# A nanobody against SkfE, swap by swap

The target is SkfE, the bacterial ATP-binding protein for SkfA peptide export. Its site combines greasy helical surfaces with a loop rich in charged residues.

Target sequence: MLARLSNVTKRYGRTEGVHDLSLELYPGQAVGLLGLNGSGKTTTLKLLAGMLFPTQGRVEVLGRPPRDNRGQIAYLSDADNLYAWMTPADAERFMRGLYPDFSPRRYRELLDFLEVPRQGYRAMSRGQRARLRLAMVLAREARLFLLDEPLSGIDVISRDRILKSLVLEWREEACLVLSTHEVSEAEGIFERVLLLREGRLAMDALAEDLRAKGQSVKDAFIEVLS

Starting nanobody: QVQLVESGGGLVQAGGSLRLSCAASGFTIGNRLIGWYRQAPGKQRELVAAIAGGIPIEYGDSVKGRFTISRGNAKNTVYLQMNSLSVEDTAVYYCARASRRGLFNLDPDNFDYWGQGTQVTVSS

In silico complex, binder last:
């Protein structure tokens, strides 16, 4: 077992992000964290990333609190959060300084594959910016990859390249968790799906088990939401 | 032990179709990069198609639009649907598994396990 949430509740004053959430993550899995906006996806990822403390319950990564294992966790926020002047070379220096497990060779291969232009961040399109941020994260040799809506609001070509880079950077010793509310575009990469509804775990299934019953992941998503 | 077993080859007339299967044992295909390669007599082994995580990654230029790679994880199997076959498609077809993760390095040297191959012969 790589990570665990045990009866986790997170409250933000009047709003509650997740309610009594229990789940386990294992090495070698590609996991879809599904749900509508506001269902608890970002809260769940931030709890696993050690960016939030649970109000109740416990979060563990590699048997310890996530904050004690930050070097084993790679988190991609949905926020557009790099400095406007940063080039991919600047981003490389930044990542080398922060993360001993960052691979400059893998990063440069990712930049080429993702067709990230060698210019300042401000000059990039939204899709180019998303591809740069993904390259920075995937160049890490982390045990837990947490990707928050990596496909949201970007063009079809960028989505295709992002999906391909995710599957090509697969690792047996790592777990990939990708959150999305747009299931059909990423369905092919999920081995396991976790569906959140109103902060609670509504489904935990293998994608192939759903298909064996004649159900797509999208069908199951729609059914649970109705 | 890791094994890949190809099936579905045979003799077919030009314009016809075949479906090749690559059954994996000793590992779960999952998100691994699996490729179909072919080798005609006197030629180097060349890429036909590659798939990872249920997503087709690449097709060889000469087969685009005619061949489709897909995955059946319930059967731990990768398929190659070959349509509009021509005599130029005559070759031994091999299924292979990538030795390491990495970007579009589809050089055969980056694959650590290969099947025995299945012969496809297209008559005019």
């Amino acid at each position: 077992m790589l990570a665990r949430l045990s009866n986790v509740t997170k409250r933000y004053g009047r709003t509650e992000g997740v309610h009594d959430l229990s789940l386990e993550l294992y090495p070698g899995q590609a996991v879809g964290l599904l749900g509508l906006n506001g269902s608890g996806k970002t809260t769940t990822l931030k709890l696993l990333a050690g960016m939030l403390f649970p109000t109740q319950g416990r979060v563990e990564v590699l048997g310890r609190p996530p904050r004690d294992n930050r070097g084993q966790i790679a988190y991609l926020s949905d926020a557009d959060n790099l400095y406007a002047w940063m080039t991919p070379a600047d981003a490389e220096r930044f990542m080398r300084g922060l993360y001993p497990d960052f691979s400059p060779r893998r990063y440069r291969e990712l930049l080429d594959f993702l067709e990230v232009p060698r210019q300042g961040y401000r000059a990039m399109s939204r899709g180019q910016r998303a591809r740069l941020r993904l390259a920075m994260v995937l160049a890490r040799e982390a045990r837990l990859f947490l990707l928050d809506e990596p496909l949201s609001g970007i063009d079809v070509i960028s989505r295709d390249r992002i999906l391909k880079s995710l599957v090509l950077e697969w690792r047996e010793e790592a777990c990939l968790v990708l959150s999305t509310h747009e299931v059909s575009e990423a369905e092919g990469i999920f081995e396991r799906v976790l569906l959140l509804r109103e902060g609670r775990l509504a489904m935990d299934a293998l994608a192939e088990d759903l298909r064996a019953k004649g159900q797509s992941v999208k069908d199951a998503f729609i059914e649970v939401l109705s | 032990q890791v094994q890949l077993v190809e099936s579905g080859g045979g003799l077919v007339q030009a314009g016809g179709s075949l479906r090749l299967s690559c059954a994996a044992s000793g590992f779960t295909i999952g998100n691994r990069l699996i490729g179909w390669y072919r080798q005609a007599p006197g030629k180097q082994r060349e890429l036909v198609a590659a798939i990872a995580g249920g997503i087709p990654i690449e097709y060889g230029d000469s087969v685009k639009g005619r061949f489709t790679i897909s995955r059946g994880n319930a059967k731990n199997t990768v398929y190659l649907q070959m349509n509009s076959l021509s005599v130029e498609d005559t070759a031994v077809y091999y299924c292979a598994r990538a030795s390491r993760r990495g970007l579009f390095n589809l050089d055969p040297d980056n694959f650590d396990y290969w099947g025995q191959g299945t012969q496809v012969t297209v008559s005019s």

Every structure and outcome here is a computed prediction, and none has been measured. Numbering is sequential along each chain, not by an antibody scheme.

At the start, binder Leu33 in CDR1 and Ala52, Ile55 and Ile57 in CDR2 cover the patch around target Val167 and Leu168. Binder Asn31 rests on target Trp170, and binder Arg32 pairs with target Glu172. In CDR3, Arg101 reaches among the target's charges, while Leu103 and Phe104 lean on target Phe113. Each trial modifies the template, the best design so far.

## The edges of CDR2 and CDR1

Q: Does P56V increase predicted binding, decrease it, or leave it unchanged?

A: It increases it. Binder Val56 only grazes target Lys164, as proline did, and hydrogen bonds to target Glu208 and Glu169 disappear elsewhere, so the contacts do not explain the gain. P56V joins the template.

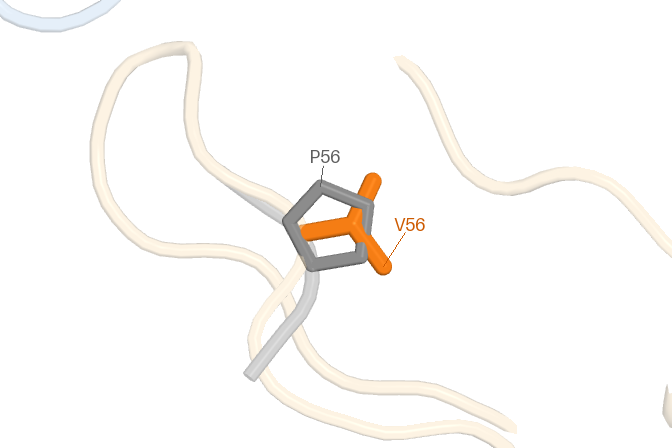
P56V, with the old side chain gray and the new one orange; target residues, blue in close-ups, are too distant to be drawn here. Throughout, dashed lines are the polar contacts of just the one model drawn; only those that persist from model to model count as bonds in the text.

Q: Suppose we introduce G30R+G102A. What happens to binding?

A: Predicted binding decreases. Binder Arg30 forms a salt bridge with target Glu191, which glycine hardly reached, but Ala102 loses the backbone hydrogen bond that Gly102 made with target Leu168. That close approach may need glycine's flexibility, though the swaps are not tested separately.

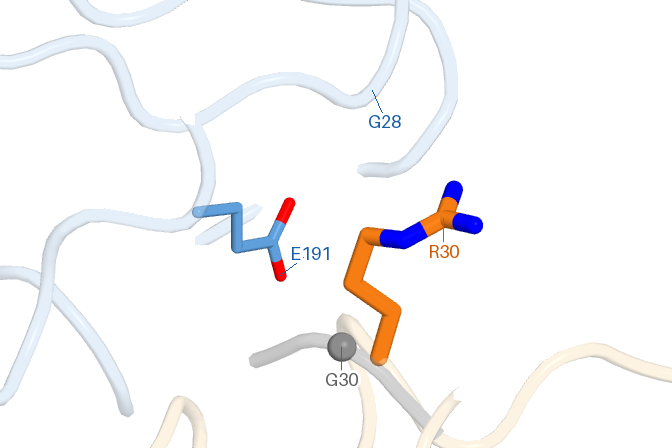
G30R with target Gly28 and Glu191.

Q: Which way does affinity move with A52L+R101L?

A: Sharply downward in the prediction, with no reliable placement of the binder. In the template, Ala52 sits against target Val167, while Arg101 bridges to target Glu141 and lies along Trp170 and Arg171. Leucine adds bulk at one position and removes charge at the other, and either could hurt.

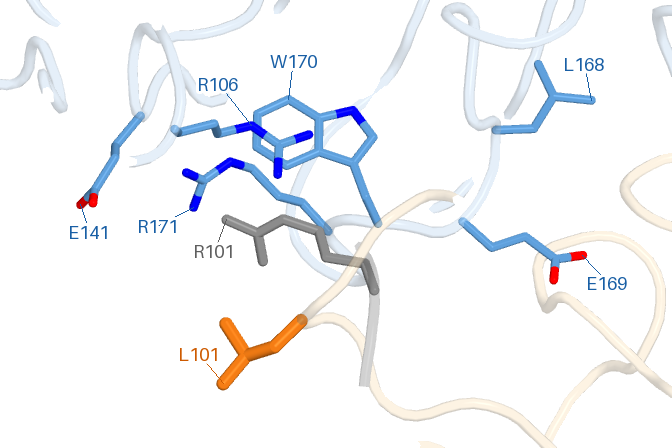
R101L with target Arg106, Glu141, Trp170 and Arg171.

## Around target Val167 and Trp170

Q: How would you classify binding after A52Y+R101Q: increased, decreased or unchanged?

A: Greatly decreased, as modelled, and the binder's position is again uncertain. Glutamine is polar but cannot replace the salt bridge to target Glu141, and tyrosine may be too large beside target Val167.

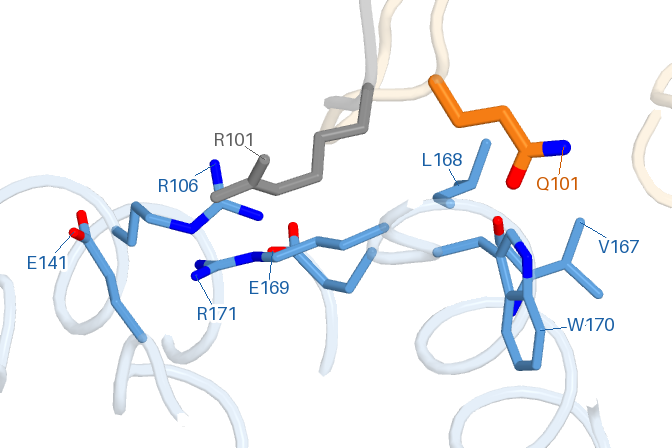
R101Q with target Glu141, Glu169, Trp170 and Arg171.

Q: If we introduce N31F+I57W, what happens to binding?

A: Predicted binding falls steeply. Binder Phe31 spreads from target Trp170 onto target Ala30, Val167, Ile189 and Glu191. Binder Trp57 keeps isoleucine's partners, target Lys164 and Leu168, and adds Val167. But the binder shifts, and its Ala52 and Ile55 leave Val167, suggesting that the rings displace existing packing.

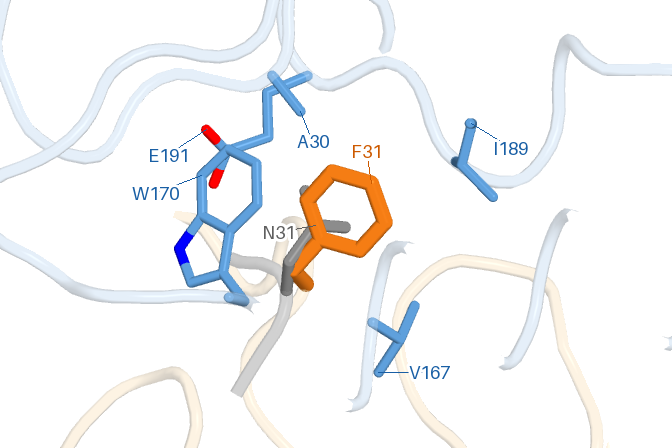
N31F with target Ala30, Val167, Trp170, Ile189 and Glu191.

Q: In which direction does A52V+R101K move affinity?

A: Far downward, by prediction, leaving no trustworthy complex to inspect. Lysine keeps the positive charge but lacks arginine's reach and flat guanidinium group, which may matter near target Glu141 and Trp170. Valine also adds branching against target Val167, so this trial alone cannot divide the blame.

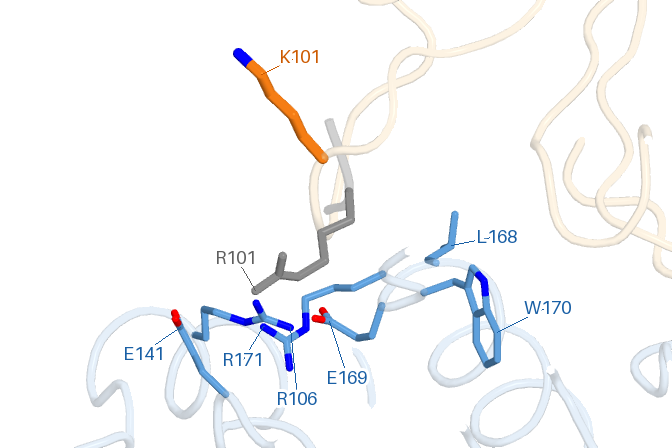
R101K with target Arg106, Glu141, Trp170 and Arg171.

Q: Is binding increased, decreased or unchanged by R32I+I57E?

A: The prediction is a large decrease, without a dependable binding arrangement. In the template, Arg32 lies on target Trp170 and pairs with Glu172, a pairing isoleucine cannot make. Glutamate at binder position 57 puts a charge where isoleucine covered target Leu168, plausibly a poor match.

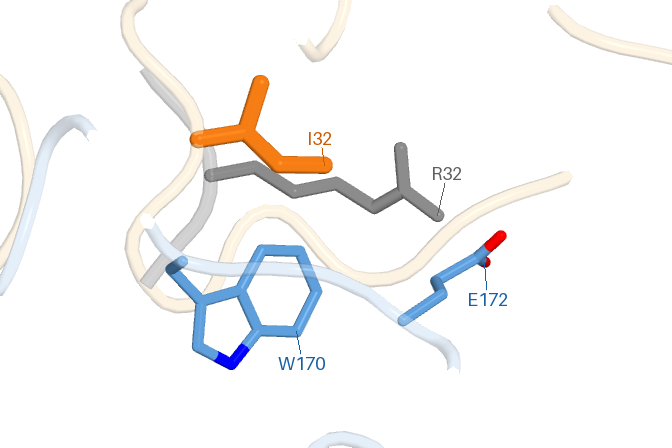
R32I with target Trp170 and Glu172.

Q: What happens to binding if we introduce A52V alone?

A: Modelled binding decreases. Binder Val52 still meets target Val167, but contacts change elsewhere, with binder Arg32 leaving target Trp170. The space seems to suit alanine's size. The drop is smaller than with A52V+R101K, so lysine appears to carry its own cost, at least alongside Val52.

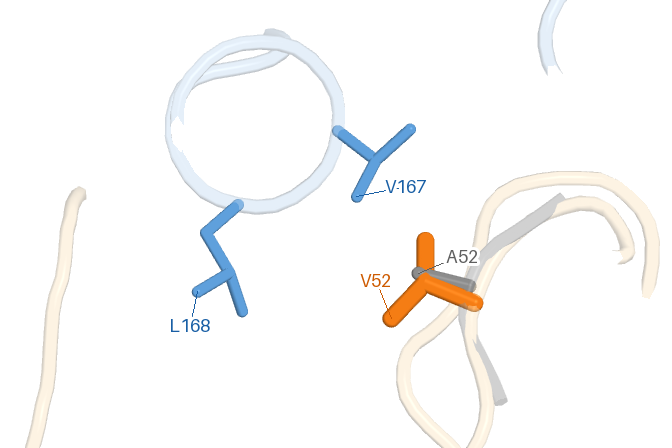
A52V with target Val167 and Leu168.

Q: Where does affinity go with N31L+I57E?

A: Downward, as computed. Binder Leu31 keeps target Trp170 and adds target Ala30, Val167 and Ile189, while Glu57 gives up isoleucine's hold on target Lys164 and Leu168. Losing that hydrophobic cover is a likely cost, although leucine may contribute too.

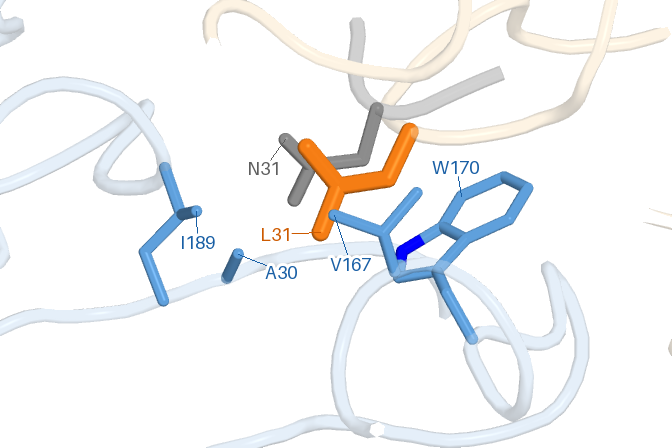
N31L with target Ala30, Val167, Trp170 and Ile189.

Q: Does I57Q+R101Y leave binding increased, decreased or unchanged?

A: Decreased, in the prediction. Binder Gln57 retains both packing partners and makes a backbone hydrogen bond to target Lys164. Binder Tyr101 still lies on target Trp170 and Arg171 but loses the Glu141 salt bridge. Packing may be unable to replace that charge pair, though neither swap is isolated. The template still carries only P56V.

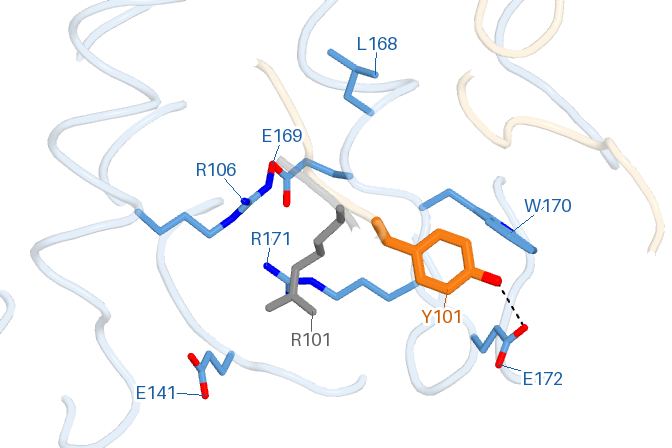
R101Y with target Glu141, Trp170, Arg171 and Glu172.

## The flanks of CDR1 and CDR3

Q: Suppose we introduce R32K+L103V. What happens to binding?

A: Predicted binding increases. Binder Lys32 merely brushes target Glu172, losing arginine's salt bridge and Trp170 contact. Binder Val103 withdraws from target Leu110, Phe113 and Glu169 and only skims Leu168. Meanwhile, binder Ile55 gains target Gly188, and binder Phe104 gains Glu169. Smaller side chains may let these neighbours settle, but neither swap can claim the credit alone. Both enter the template.

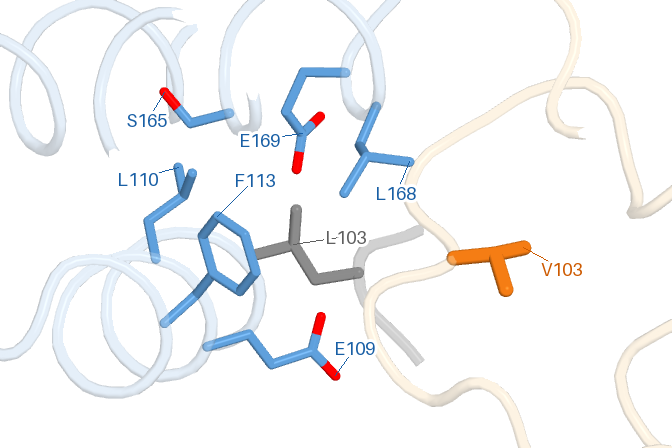
L103V with target Leu110, Phe113, Leu168 and Glu169.

Q: Which way does affinity move with K32R+G54D?

A: Downward, as modelled. Binder Arg32 regains its bridge to target Glu172, but Asp54 loses glycine's backbone hydrogen bond with target Gly188. Binder Ala52 also leaves target Val167, and Ile57 loses a backbone bond to target Lys164. A disturbed CDR2 may outweigh the restored charge pair.

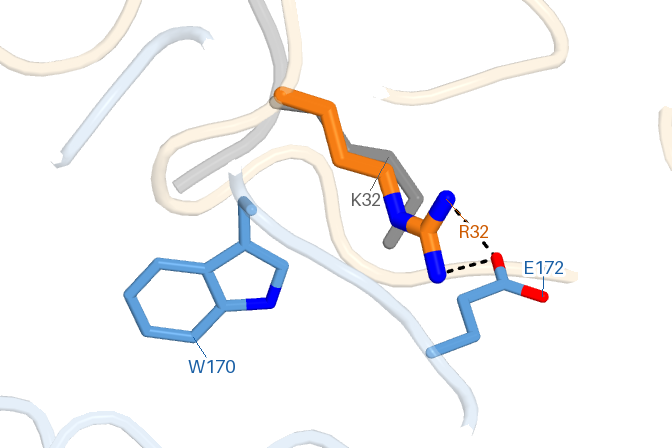
K32R with target Trp170 and Glu172.

Q: How would you classify binding with A52M+I57E: increased, decreased or unchanged?

A: Much decreased, by prediction, and the binder cannot be placed with confidence. Methionine may crowd target Val167 where alanine fitted, and glutamate is a poor chemical substitute for isoleucine against target Leu168. Both readings agree with earlier trials.

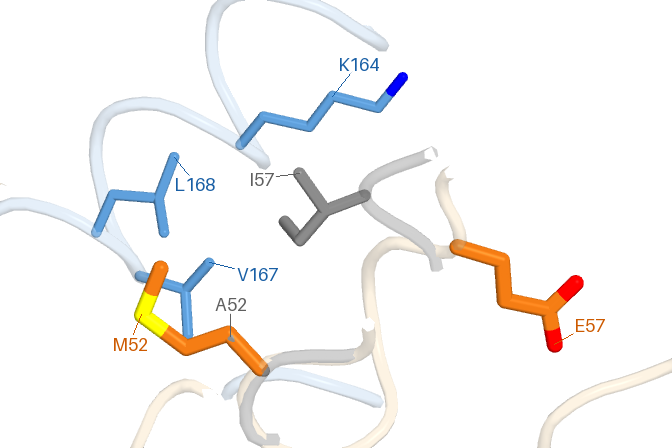
A52M+I57E laid onto the template's pose, with target Lys164, Val167 and Leu168.

Q: If we introduce R100K+D107E, what happens to binding?

A: Computed binding increases. Both CDR3 swaps preserve charge, and neither position touches the target consistently before or after. Binder Lys32 now rests on target Trp170, which hints at an indirect effect without explaining it. The template takes both swaps.

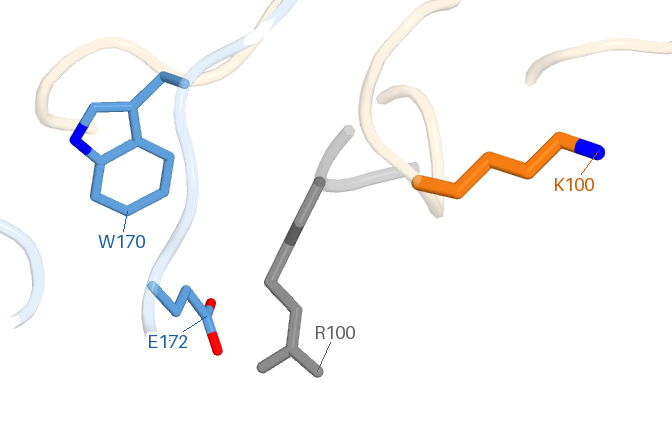
R100K with target Trp170 and Glu172.

## The CDR2 loop and the backbone contacts

Q: In which direction does V56N move affinity?

A: Steeply downward in the prediction, with no convincing bound arrangement. Binder Val56 hardly reaches target Lys164, so direct contact does not account for this. Asparagine is more polar than valine or proline and has different backbone preferences, so it might reshape the loop between binder Ile55 and Ile57.

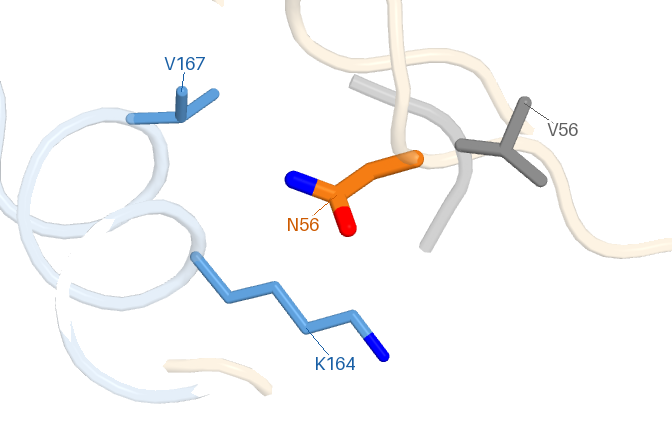
V56N with target Lys164 and Val167.

Q: Is binding increased, decreased or unchanged with G54H+G102D?

A: Decreased, as computed. Binder His54 keeps the backbone bond with target Gly188 and adds packing there, along with packing and a hydrogen bond to target Arg211. Binder Asp102, however, loses the bond with target Leu168, and Arg101 slips off target Arg171. Both replacements of Gly102 break the same bond, making it a reasonable suspect.

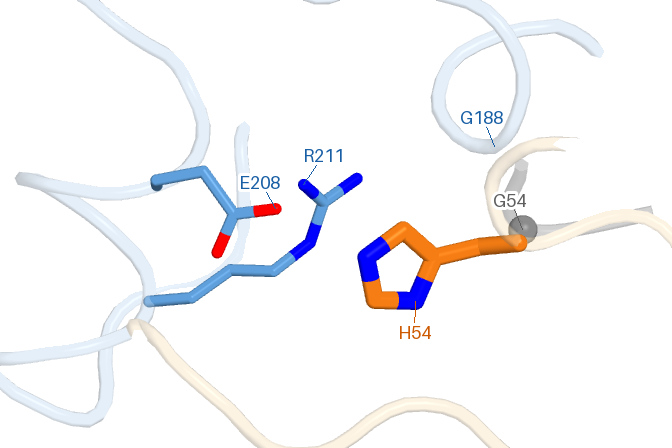
G54H with target Gly188, Glu208 and Arg211.

## The whole interface

The best design carries R32K+P56V+R100K+L103V+D107E. It is predicted to bind far better than the start, with moderate confidence in the modelled interface.

Final nanobody: QVQLVESGGGLVQAGGSLRLSCAASGFTIGNKLIGWYRQAPGKQRELVAAIAGGIVIEYGDSVKGRFTISRGNAKNTVYLQMNSLSVEDTAVYYCARASKRGVFNLEPDNFDYWGQGTQVTVSS

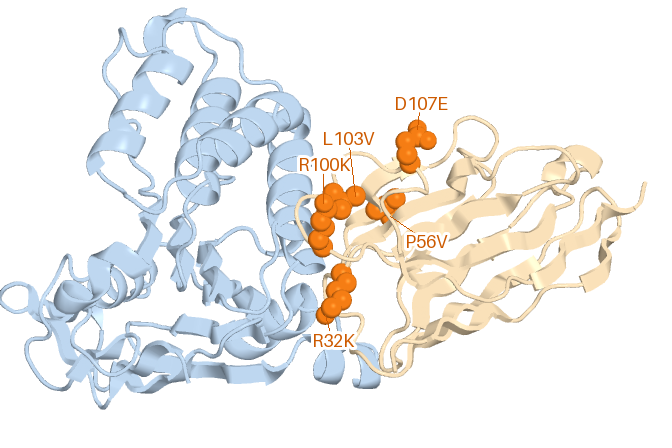
The final complex, with the target pale blue, the binder pale orange and side chains that differ from the start as orange spheres.

What does SkfE want from a binder? The predictions favor closely fitted hydrophobic cover over target Val167 and Leu168, supplied by binder Leu33, a small Ala52, Ile55 and Ile57. Binder Phe104 extends that cover to target Leu110 and Phe113. They favor arginine at binder position 101, which in the final design pairs with target Glu141, Glu169 and Glu173 despite nearby positive charges. Binder Gly54 and Gly102 supply backbone hydrogen bonds, and Asn31 bonds to the backbone of target Ile189.

At the binder's margins, the predictions favor valine at 56, Lys32 together with Val103, and Lys100 together with Glu107. They disfavor asparagine at 56 and extra bulk at 52. On the evidence of paired swaps, they also argue against glutamate at 57, large rings at 31 and 57 together, and replacing Arg101 or Gly102. Above all, they favor preserving the central packing and backbone bonds over adding contacts at their expense.